Researcher: The target is an RNA polymerase sigma-70 region 4 domain-containing protein.

Target sequence: MKELFSRYRRNRRELDLIADQIERLNERLEDVPEVAGKVTKSSKDFPYIEEHMTVRMKEPKEATLIKDKLRKKEKRQKQLSQEITKVENFIDGLSEGIEKQIMEMVYLEGMNQTDTAELLGYTQARVSQIIRNTLKDL

Starting nanobody: EVQLLESGGGEVQPGGSLRLSCAASGFRVSTYDMHWYRQAPGKQREWVSTINIAGDIKYAESVKGRFTISRDNAKNTLYLQMSSLRAEDTAVYYCARSLYLLSPPDVWGQGTLVTVKP

A model of the two together, with the target as the first chain:
């Protein structure tokens, strides 16, 4: 659980990349060339007439390859979203105050503890103690 | 081009129900966090509900138990089922997307008006 906080910004960067990859794969799927296929239809009314129709469909093997890539990317995307959401929910759920501000600065914004402490008028040791205490029940 | 288009707004009596739709183009609704917001006349825009990429759902306390967010990935559409409507639910309703909950949405729809008549 605590490791999710350290990974938050890396996970956000990966999620950004995956979102773009998924959009590009969806564009490619829409651009898959159509091929003509035949279907046969029979009338049961008298007289029986065999009817042939031409339908247009995506190239099956190319579309399948793109769909397989999409499925893997979407699975990874869902995993990243779950991890990111746990961190965001925890921090958003903190009462307004110095603990919440420190967690936002360090984990959501990615500031190091020394810079965070300097901006808030604390020592780095005090910031570290506050973080440890905030995360103690995880 | 990435777009969101809301529909389904209208006039309704107190206690009534309405379903809002938000059709997305240029992206898949399953690949972003999707949100509903609303803005009453003279008030700030407020968050109503979110369905995230993983399918986790959240609601504002003012609508919990009365509104249901959902999405249909095949139709690429986000929905808001509203029930037990009250006069204070009168607002323009907007759908929006983002990559994560604590970021501002990057795409908004034009809005659809819901009026709950006294």
């Amino acid at each position: 659980m605590k490791e999710l906080f350290s990974r938050y910004r890396r996970n956000r960067r990966e999620l950004d990349l995956i979102a773009d990859q998924i959009e590009r794969l969806n564009e490619r799927l829409e651009d898959v060339p159509e091929v003509a296929g035949k279907v046969t239809k029979s009338s049961k009314d008298f007289p029986y007439i065999e009817e042939h129709m031409t339908v247009r469909m995506k190239e099956p093997k190319e579309a399948t390859l793109i769909k397989d890539k999409l499925r893997k990317k979407e699975k990874r995307q869902k995993q990243l979203s779950q991890e990111i959401t746990k961190v965001e929910n925890f921090i958003d759920g903190l009462s307004e105050g110095i603990e919440k501000q420190i967690m936002e600065m360090v984990y959501l914004e990615g500031m190091n503890q020394t810079d965070t402490a300097e901006l808030l008028g604390y020592t780095q040791a005090r910031v570290s103690q506050i973080i440890r205490n905030t995360l103690k029940d995880l | 081009e990435v777009q969101l288009l809301e529909s389904g707004g209208g006039e309704v009596q107190p206690g009534g129900s309405l379903r809002l739709s938000c059709a997305a183009s240029g992206f898949r609704v399953s690949t972003y966090d999707m949100h509903w917001y609303r803005q009453a006349p003279g008030k700030q825009r407020e968050w109503v509900s979110t369905i995230n990429i993983a399918g986790d759902i959240k609601y504002a306390e003012s609508v919990k138990g009365r509104f249901t967010i959902s999405r249909d990935n095949a139709k690429n559409t986000l929905y808001l089922q509203m029930s037990s409507l009250r006069a204070e639910d009168t607002a323009v309703y907007y759908c929006a997307r983002s990559l994560y909950l604590l970021s501002p949405p990057d795409v908004w729809g034009q809005g659809t008006l819901v009026t709950v008549k006294p």

Modeller: All structures and binding outcomes here are computed predictions, not laboratory measurements.

Researcher: The first round is Ala54Gly + Leu102Gly, numbering sequentially along the nanobody. Ala54 in CDR2 rests against target Gln82, and Leu102 in CDR3 against target Glu88 and Asp92. Is the pair neutral for binding?

Modeller: No, it is predicted to be detrimental, so the start remains the working design. The variant has no reliable placement on the target. Glycine removes packing surface and loosens loops, which could matter at either site.

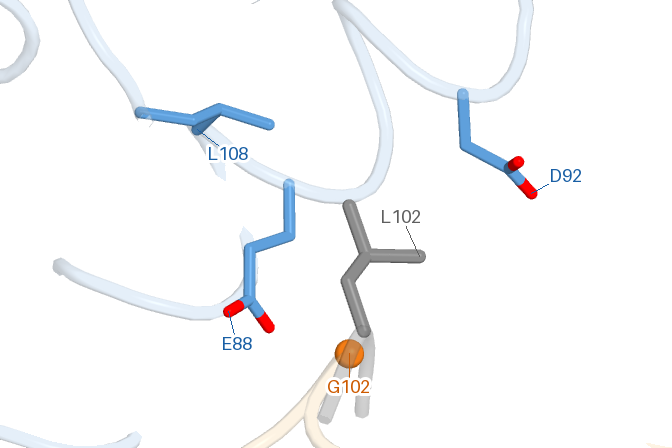
Leu102Gly near target Glu88, Asp92 and Leu108, with the old side chain gray, the new one orange and target residues blue. Only one of the repeated predictions is pictured each time, with dashes for its possible hydrogen bonds; the text goes by what most predictions agree on, which may be fewer bonds.

Researcher: Leu101 in CDR3 hydrogen-bonds through its backbone to target Glu88. What is the effect of Leu101Asp?

Modeller: Strongly negative for predicted binding, and no dependable complex emerges. Aspartate could make the same backbone bond, but it brings a negative charge close to that glutamate, so repulsion is a likely cause.

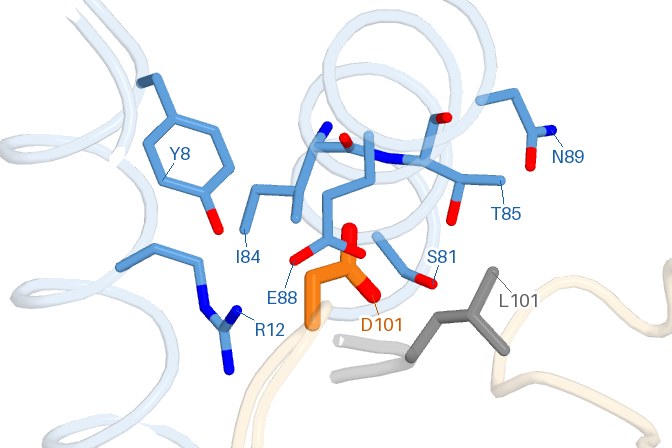
Leu101Asp with target residues including Arg12, Ile84, Thr85 and Glu88.

Researcher: Thr31 in CDR1 lies against target Ile22 and Gln77, with a backbone hydrogen bond to the latter. Is the Thr31Ser variant a poorer binder than the working design?

Modeller: No, it is modelled as equivalent, and threonine stays. Serine hydrogen-bonds to target Gln77 without the packing, which suggests that threonine's methyl group adds little here.

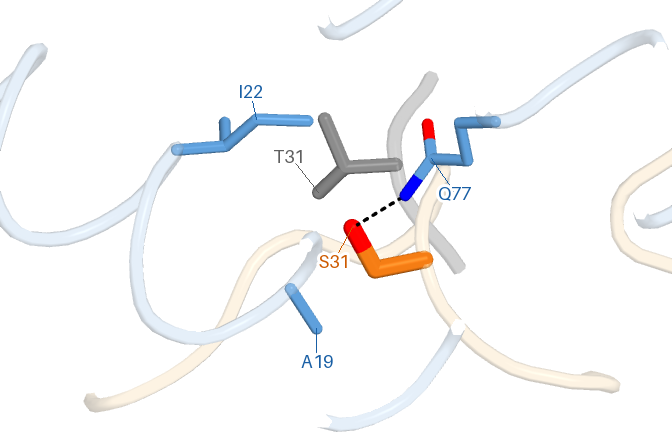
Thr31Ser beside target Ala19, Ile22 and Gln77.

Researcher: Does Ala54Phe + Leu102Gly help or hurt? It replaces the alanine on target Gln82 and the leucine on target Glu88 and Asp92.

Modeller: It hurts predicted binding badly, leaving no trustworthy contacts to read. The ring may crowd the target helix while glycine gives up the leucine's packing, but neither substitution is tested alone.

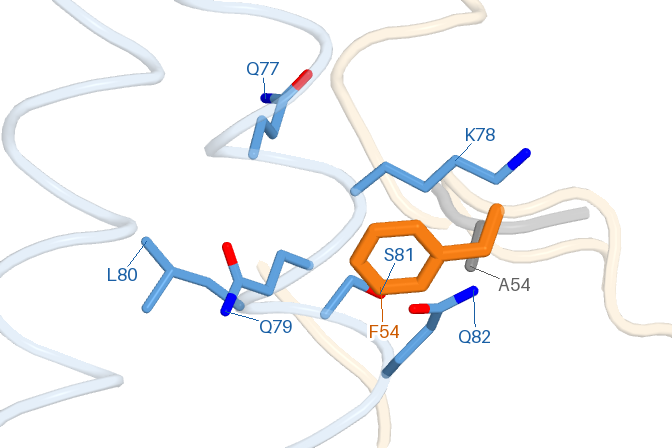
Ala54Phe against the target stretch from Gln77 to Gln82.

Researcher: Asn52 in CDR2 hydrogen-bonds to target Thr85. Is Asn52Thr + Leu102Gly, which again takes the leucine off target Glu88 and Asp92, a neutral change?

Modeller: No, it is computed to be highly detrimental, and the binder's position becomes uncertain. Threonine may be too short to keep the hydrogen bond. Leu102Gly is common to three losing pairs, which makes it a suspect without isolating it.

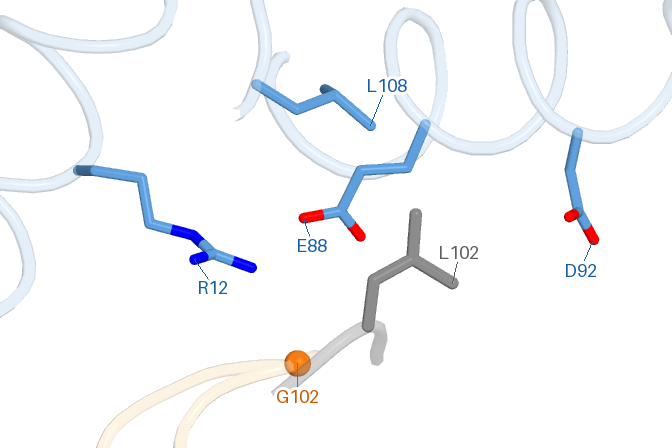
Leu102Gly with target Arg12, Glu88, Asp92 and Leu108.

Researcher: Tyr32 in CDR1 hydrogen-bonds to target Glu23, and Leu99 in CDR3 leans on target Asp16. What does Tyr32Phe + Leu99Ser do to binding?

Modeller: The predicted effect is positive, and this becomes the working design. Neither new residue holds a steady contact, and the binder shifts. Its Thr31 now meets target Glu74, while its Ala54 gains packing and a backbone hydrogen bond with target Ser81. Binder Ile53 leaves target Leu15, and target Glu88 loses its bond to binder Leu101 and its packing with binder Leu102. These exchanges do not clearly explain the gain or show which substitution is responsible.

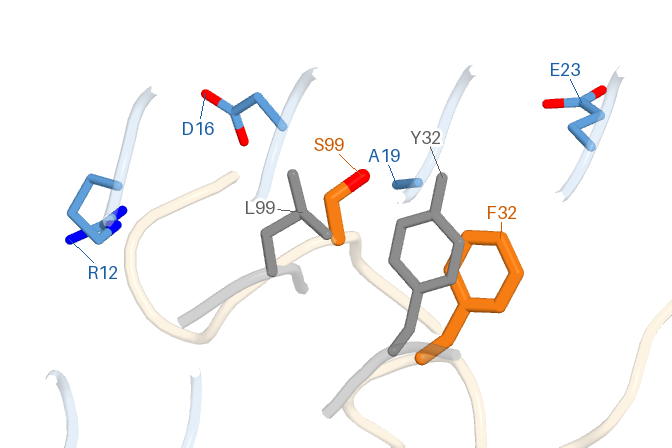
Tyr32Phe + Leu99Ser with target Arg12, Asp16, Ala19 and Glu23.

Researcher: In that design, Tyr100 of CDR3 sits against target Arg12 and Leu15. Does Tyr100Thr make a poorer binder?

Modeller: No, a better one by prediction, and it is carried forward. Threonine fits against target Arg12, Ile84 and Glu88 and hydrogen-bonds to the glutamate. The binder moves again, giving up the contacts just gained with target Glu74 and Ser81. The backbones of its Leu101 and Leu102 now both bond to target Glu88, and Leu102 packs there once more. The smaller side chain probably lets the loop settle around that carboxylate.

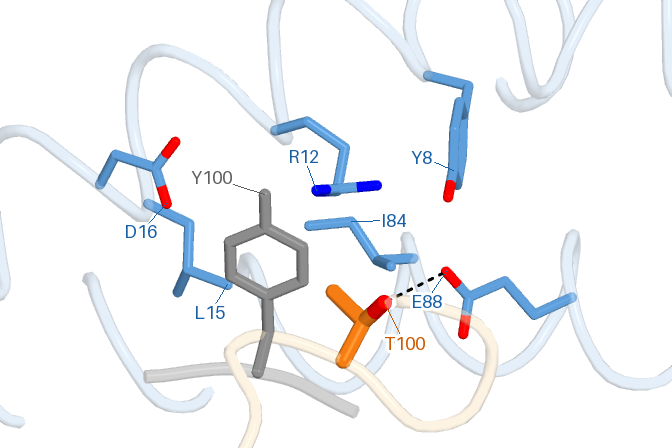
Tyr100Thr among target Arg12, Leu15, Ile84 and Glu88.

Researcher: So binder Leu102 has a backbone bond to target Glu88 and lies across it and Asp92. Does Leu102His help or hurt?

Modeller: It is expected to hurt, so leucine stays. Histidine still touches and hydrogen-bonds to target Glu88 but misses Asp92. The binder slides back toward target Glu74 and Ser81, its Thr100 leaves target Ile84, and its Thr100 and Leu101 lose their bonds to the glutamate. The polar ring seems to seat the whole loop less well.

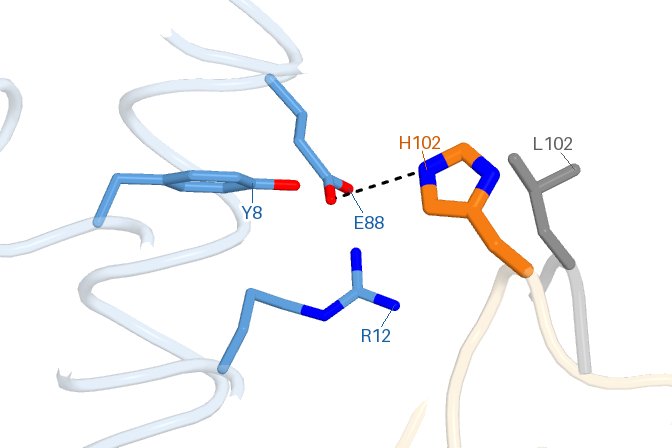
Leu102His near target Tyr8, Arg12 and Glu88.

Researcher: Ile53 in CDR2 currently nestles among target Leu15, Gln77 and Ser81. Is Ile53Thr neutral?

Modeller: No, it is very detrimental in the prediction, which finds no convincing bound arrangement. Threonine is branched like isoleucine but smaller and polar, so this spot between helices probably needs hydrophobic bulk.

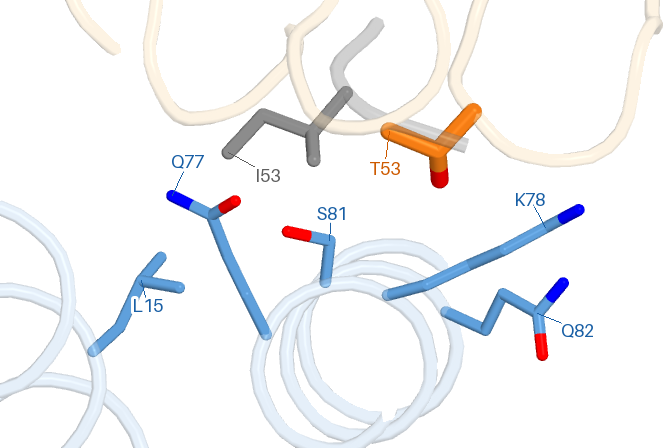
Ile53Thr with target residues including Leu15, Gln77 and Ser81.

Researcher: Ser30 in CDR1 only grazes target Gln77, while binder Leu102 engages target Glu88 and Asp92. What is the effect of Ser30Thr + Leu102Ile?

Modeller: Sharply negative for modelled binding. Thr30 grazes the same glutamine, but Ile102 loses the leucine's contacts and just brushes target Arg12. Binder Thr100 comes off target Ile84, and binder Leu101 loses its bond to target Glu88. Branching next to the backbone may distort CDR3, though a cost from Ser30Thr cannot be excluded.

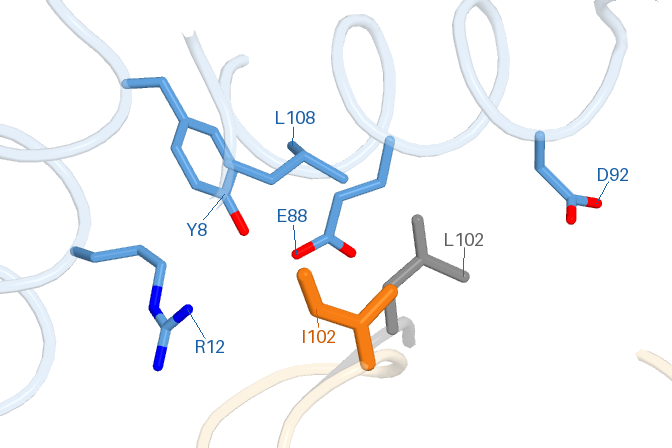
Leu102Ile near target Arg12, Glu88, Asp92 and Leu108.

Researcher: Leu102Val replaces that leucine on target Glu88 and Asp92 with no accompanying substitution. Is this variant a poorer binder?

Modeller: Yes, it is predicted to be poorer. Valine makes only a glancing contact with target Arg12, and the binder shifts toward target Glu74 and Ser81. Its Ser99 loses a hydrogen bond that the working design makes to target Asp16, and its Thr100 leaves target Arg12 and Ile84. Hydrophobicity alone appears insufficient without leucine's reach and shape.

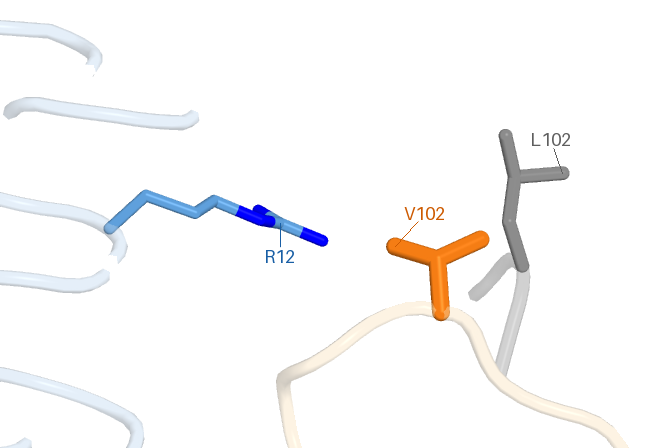
Leu102Val beside target Arg12.

Researcher: Binder Ala54 now lightly touches target Lys78, Ser81 and Gln82. Does Ala54Thr help or hurt?

Modeller: It hurts computed binding a great deal. Threonine packs against target Lys78, and the contacts alone do not explain so large a drop. There may be too little room for a branched side chain this close to the helix.

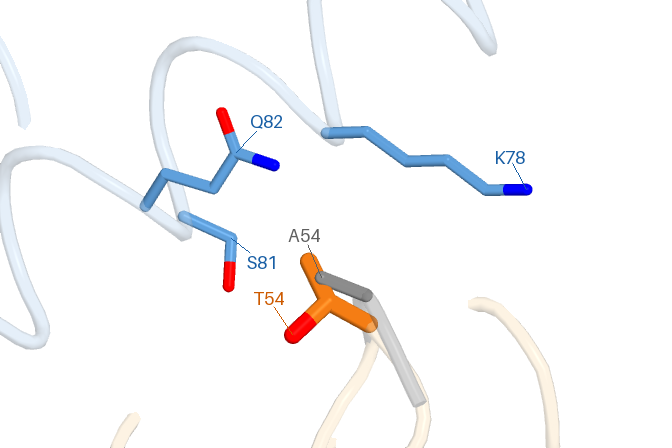
Ala54Thr facing target Lys78, Ser81 and Gln82.

Researcher: Ser103 in CDR3 hydrogen-bonds to target Arg12, next to the leucine that covers target Glu88 and Asp92. Is Leu102Tyr + Ser103Gly neutral?

Modeller: No, it is detrimental to predicted binding. Tyrosine reaches target Leu108 instead, and glycine has no lasting contact. The binder repositions, pressing its Ala54 against target Ser81 and Gln82 and its Asp56 against target Thr85. Meanwhile its Ser99 and Thr100 lose their hydrogen bonds, and Thr100 leaves target Ile84. The added CDR2 packing apparently cannot make up for a disrupted CDR3.

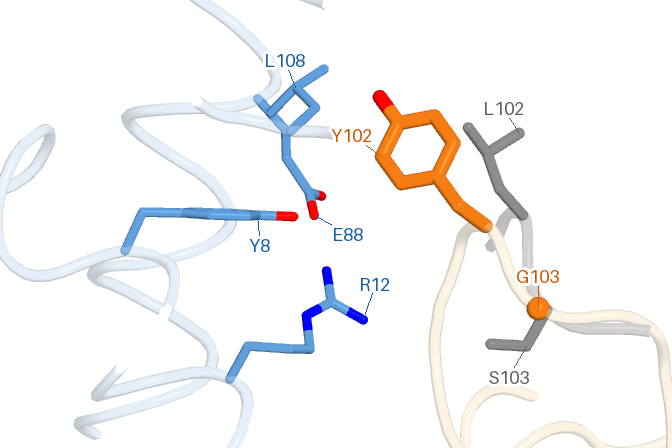
Leu102Tyr + Ser103Gly with target Tyr8, Arg12, Glu88 and Leu108.

Researcher: What is the effect of Ala54Trp + Ser103Met? The alanine skims target Lys78, Ser81 and Gln82, and the serine bonds to target Arg12.

Modeller: Strongly negative, as modelled, with no credible docking. Tryptophan may be too bulky beside the helix, and methionine lacks the hydroxyl that suits the arginine. Either or both could be responsible.

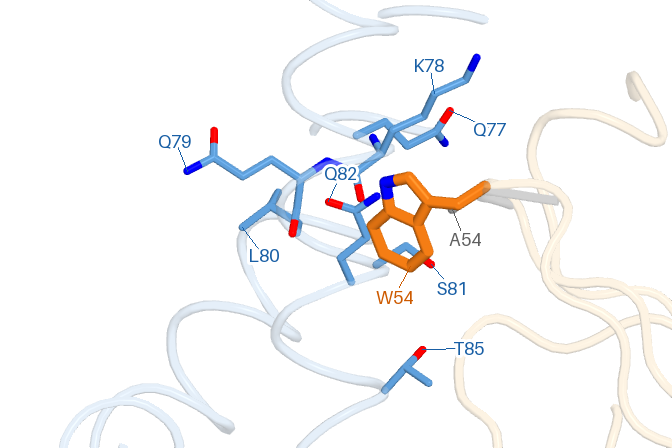
Ala54Trp alongside target Gln77 through Gln82 and Thr85.

Researcher: Binder Thr31 has a backbone hydrogen bond to target Gln77, and binder Ser99 bonds to target Asp16. Is Thr31Ser + Ser99Leu a poorer binder than the working design?

Modeller: No, it is predicted to be better, and both substitutions are kept. Ser31 bonds to target Gln77 and rests on Ala19, while the restored Leu99 spans target Arg12, Leu15 and Asp16. Binder Phe32 also meets target Ala19, although binder Asn52 loses its bond to target Thr85. Broader packing plausibly explains the gain. Thr31Ser is neutral in the starting design, which hints at the leucine, but the background has changed and the credit cannot be divided.

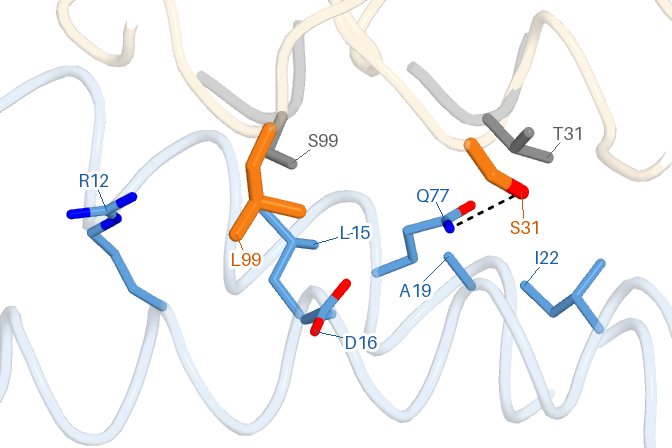
Thr31Ser + Ser99Leu with target Arg12, Leu15, Asp16, Ala19 and Gln77.

Researcher: With binder Ser31 touching target Ala19 and bonding to Gln77, does Ser31Asn help or hurt?

Modeller: It is expected to hurt severely, and the binder can no longer be placed with confidence. Asparagine can form hydrogen bonds too, but its larger amide probably does not fit a space that accepts serine or threonine.

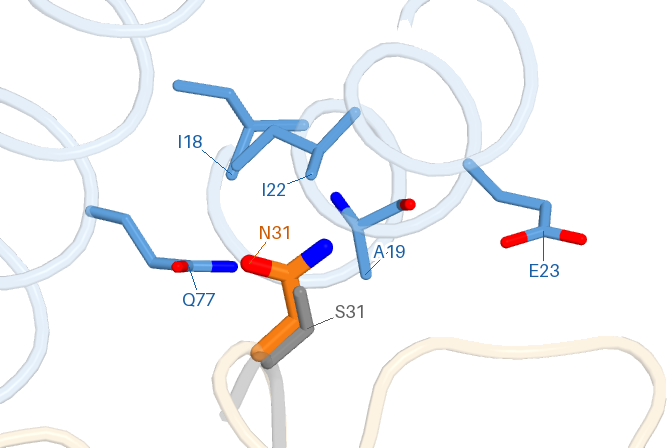
Ser31Asn among target Ala19, Ile22, Glu23 and Gln77.

Researcher: Is Ser31Pro, replacing the same serine between target Ala19 and Gln77, a neutral change?

Modeller: No, predicted binding is far worse. Proline touches target Gln77 without a hydrogen bond, and the binder shifts, pulling its Phe32 off target Ala19 and its Ile53 off target Leu15 and Gln77. Proline has neither a hydroxyl nor a backbone NH to donate, and its ring may also reshape CDR1.

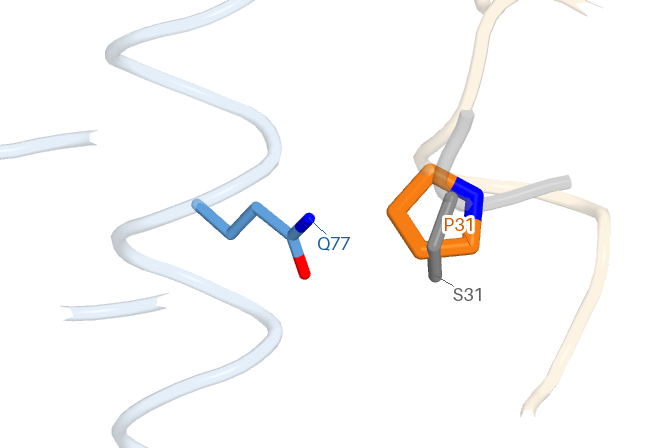
Ser31Pro next to target Gln77.

Researcher: Which design ranks best overall?

Modeller: The working design, which differs from the start by Thr31Ser + Tyr32Phe + Tyr100Thr. It is predicted to bind far better than the start, with moderate confidence in the modelled interface.

Its sequence: EVQLLESGGGEVQPGGSLRLSCAASGFRVSSFDMHWYRQAPGKQREWVSTINIAGDIKYAESVKGRFTISRDNAKNTLYLQMSSLRAEDTAVYYCARSLTLLSPPDVWGQGTLVTVKP

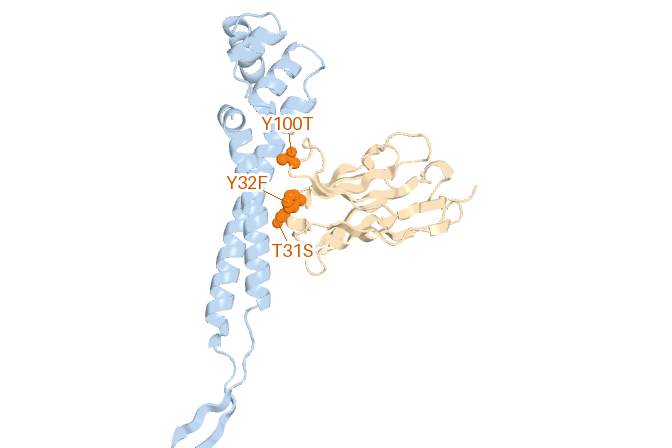
The whole final complex, with the target pale blue, the binder pale orange and the side chains that differ from the start as orange spheres.

Researcher: What does this target want from a binder?

Modeller: The predictions favor a CDR3 gathered around target Glu88, with hydrogen bonds from a compact Thr100 and the backbones of Leu101 and Leu102. Leucine is preferred at binder position 102, where it also reaches target Asp92. On either side, binder Leu99 covers target Arg12, Leu15 and Asp16, and binder Ser103 bonds to that arginine. In CDR2, they favor hydrophobic Ile53 against target Leu15, Gln77 and Ser81, followed by a small alanine. In CDR1, they favor a small hydroxyl residue at 31 bonding to target Gln77, with Phe32 on target Ala19.

They disfavor, in the binder, aspartate at 101, histidine or valine at 102, threonine at 53 or 54, and asparagine or proline at 31. Glycine or aromatic rings at 54, glycine, isoleucine or tyrosine at 102, and replacing Ser103 also look unfavorable, though that evidence comes only from paired substitutions.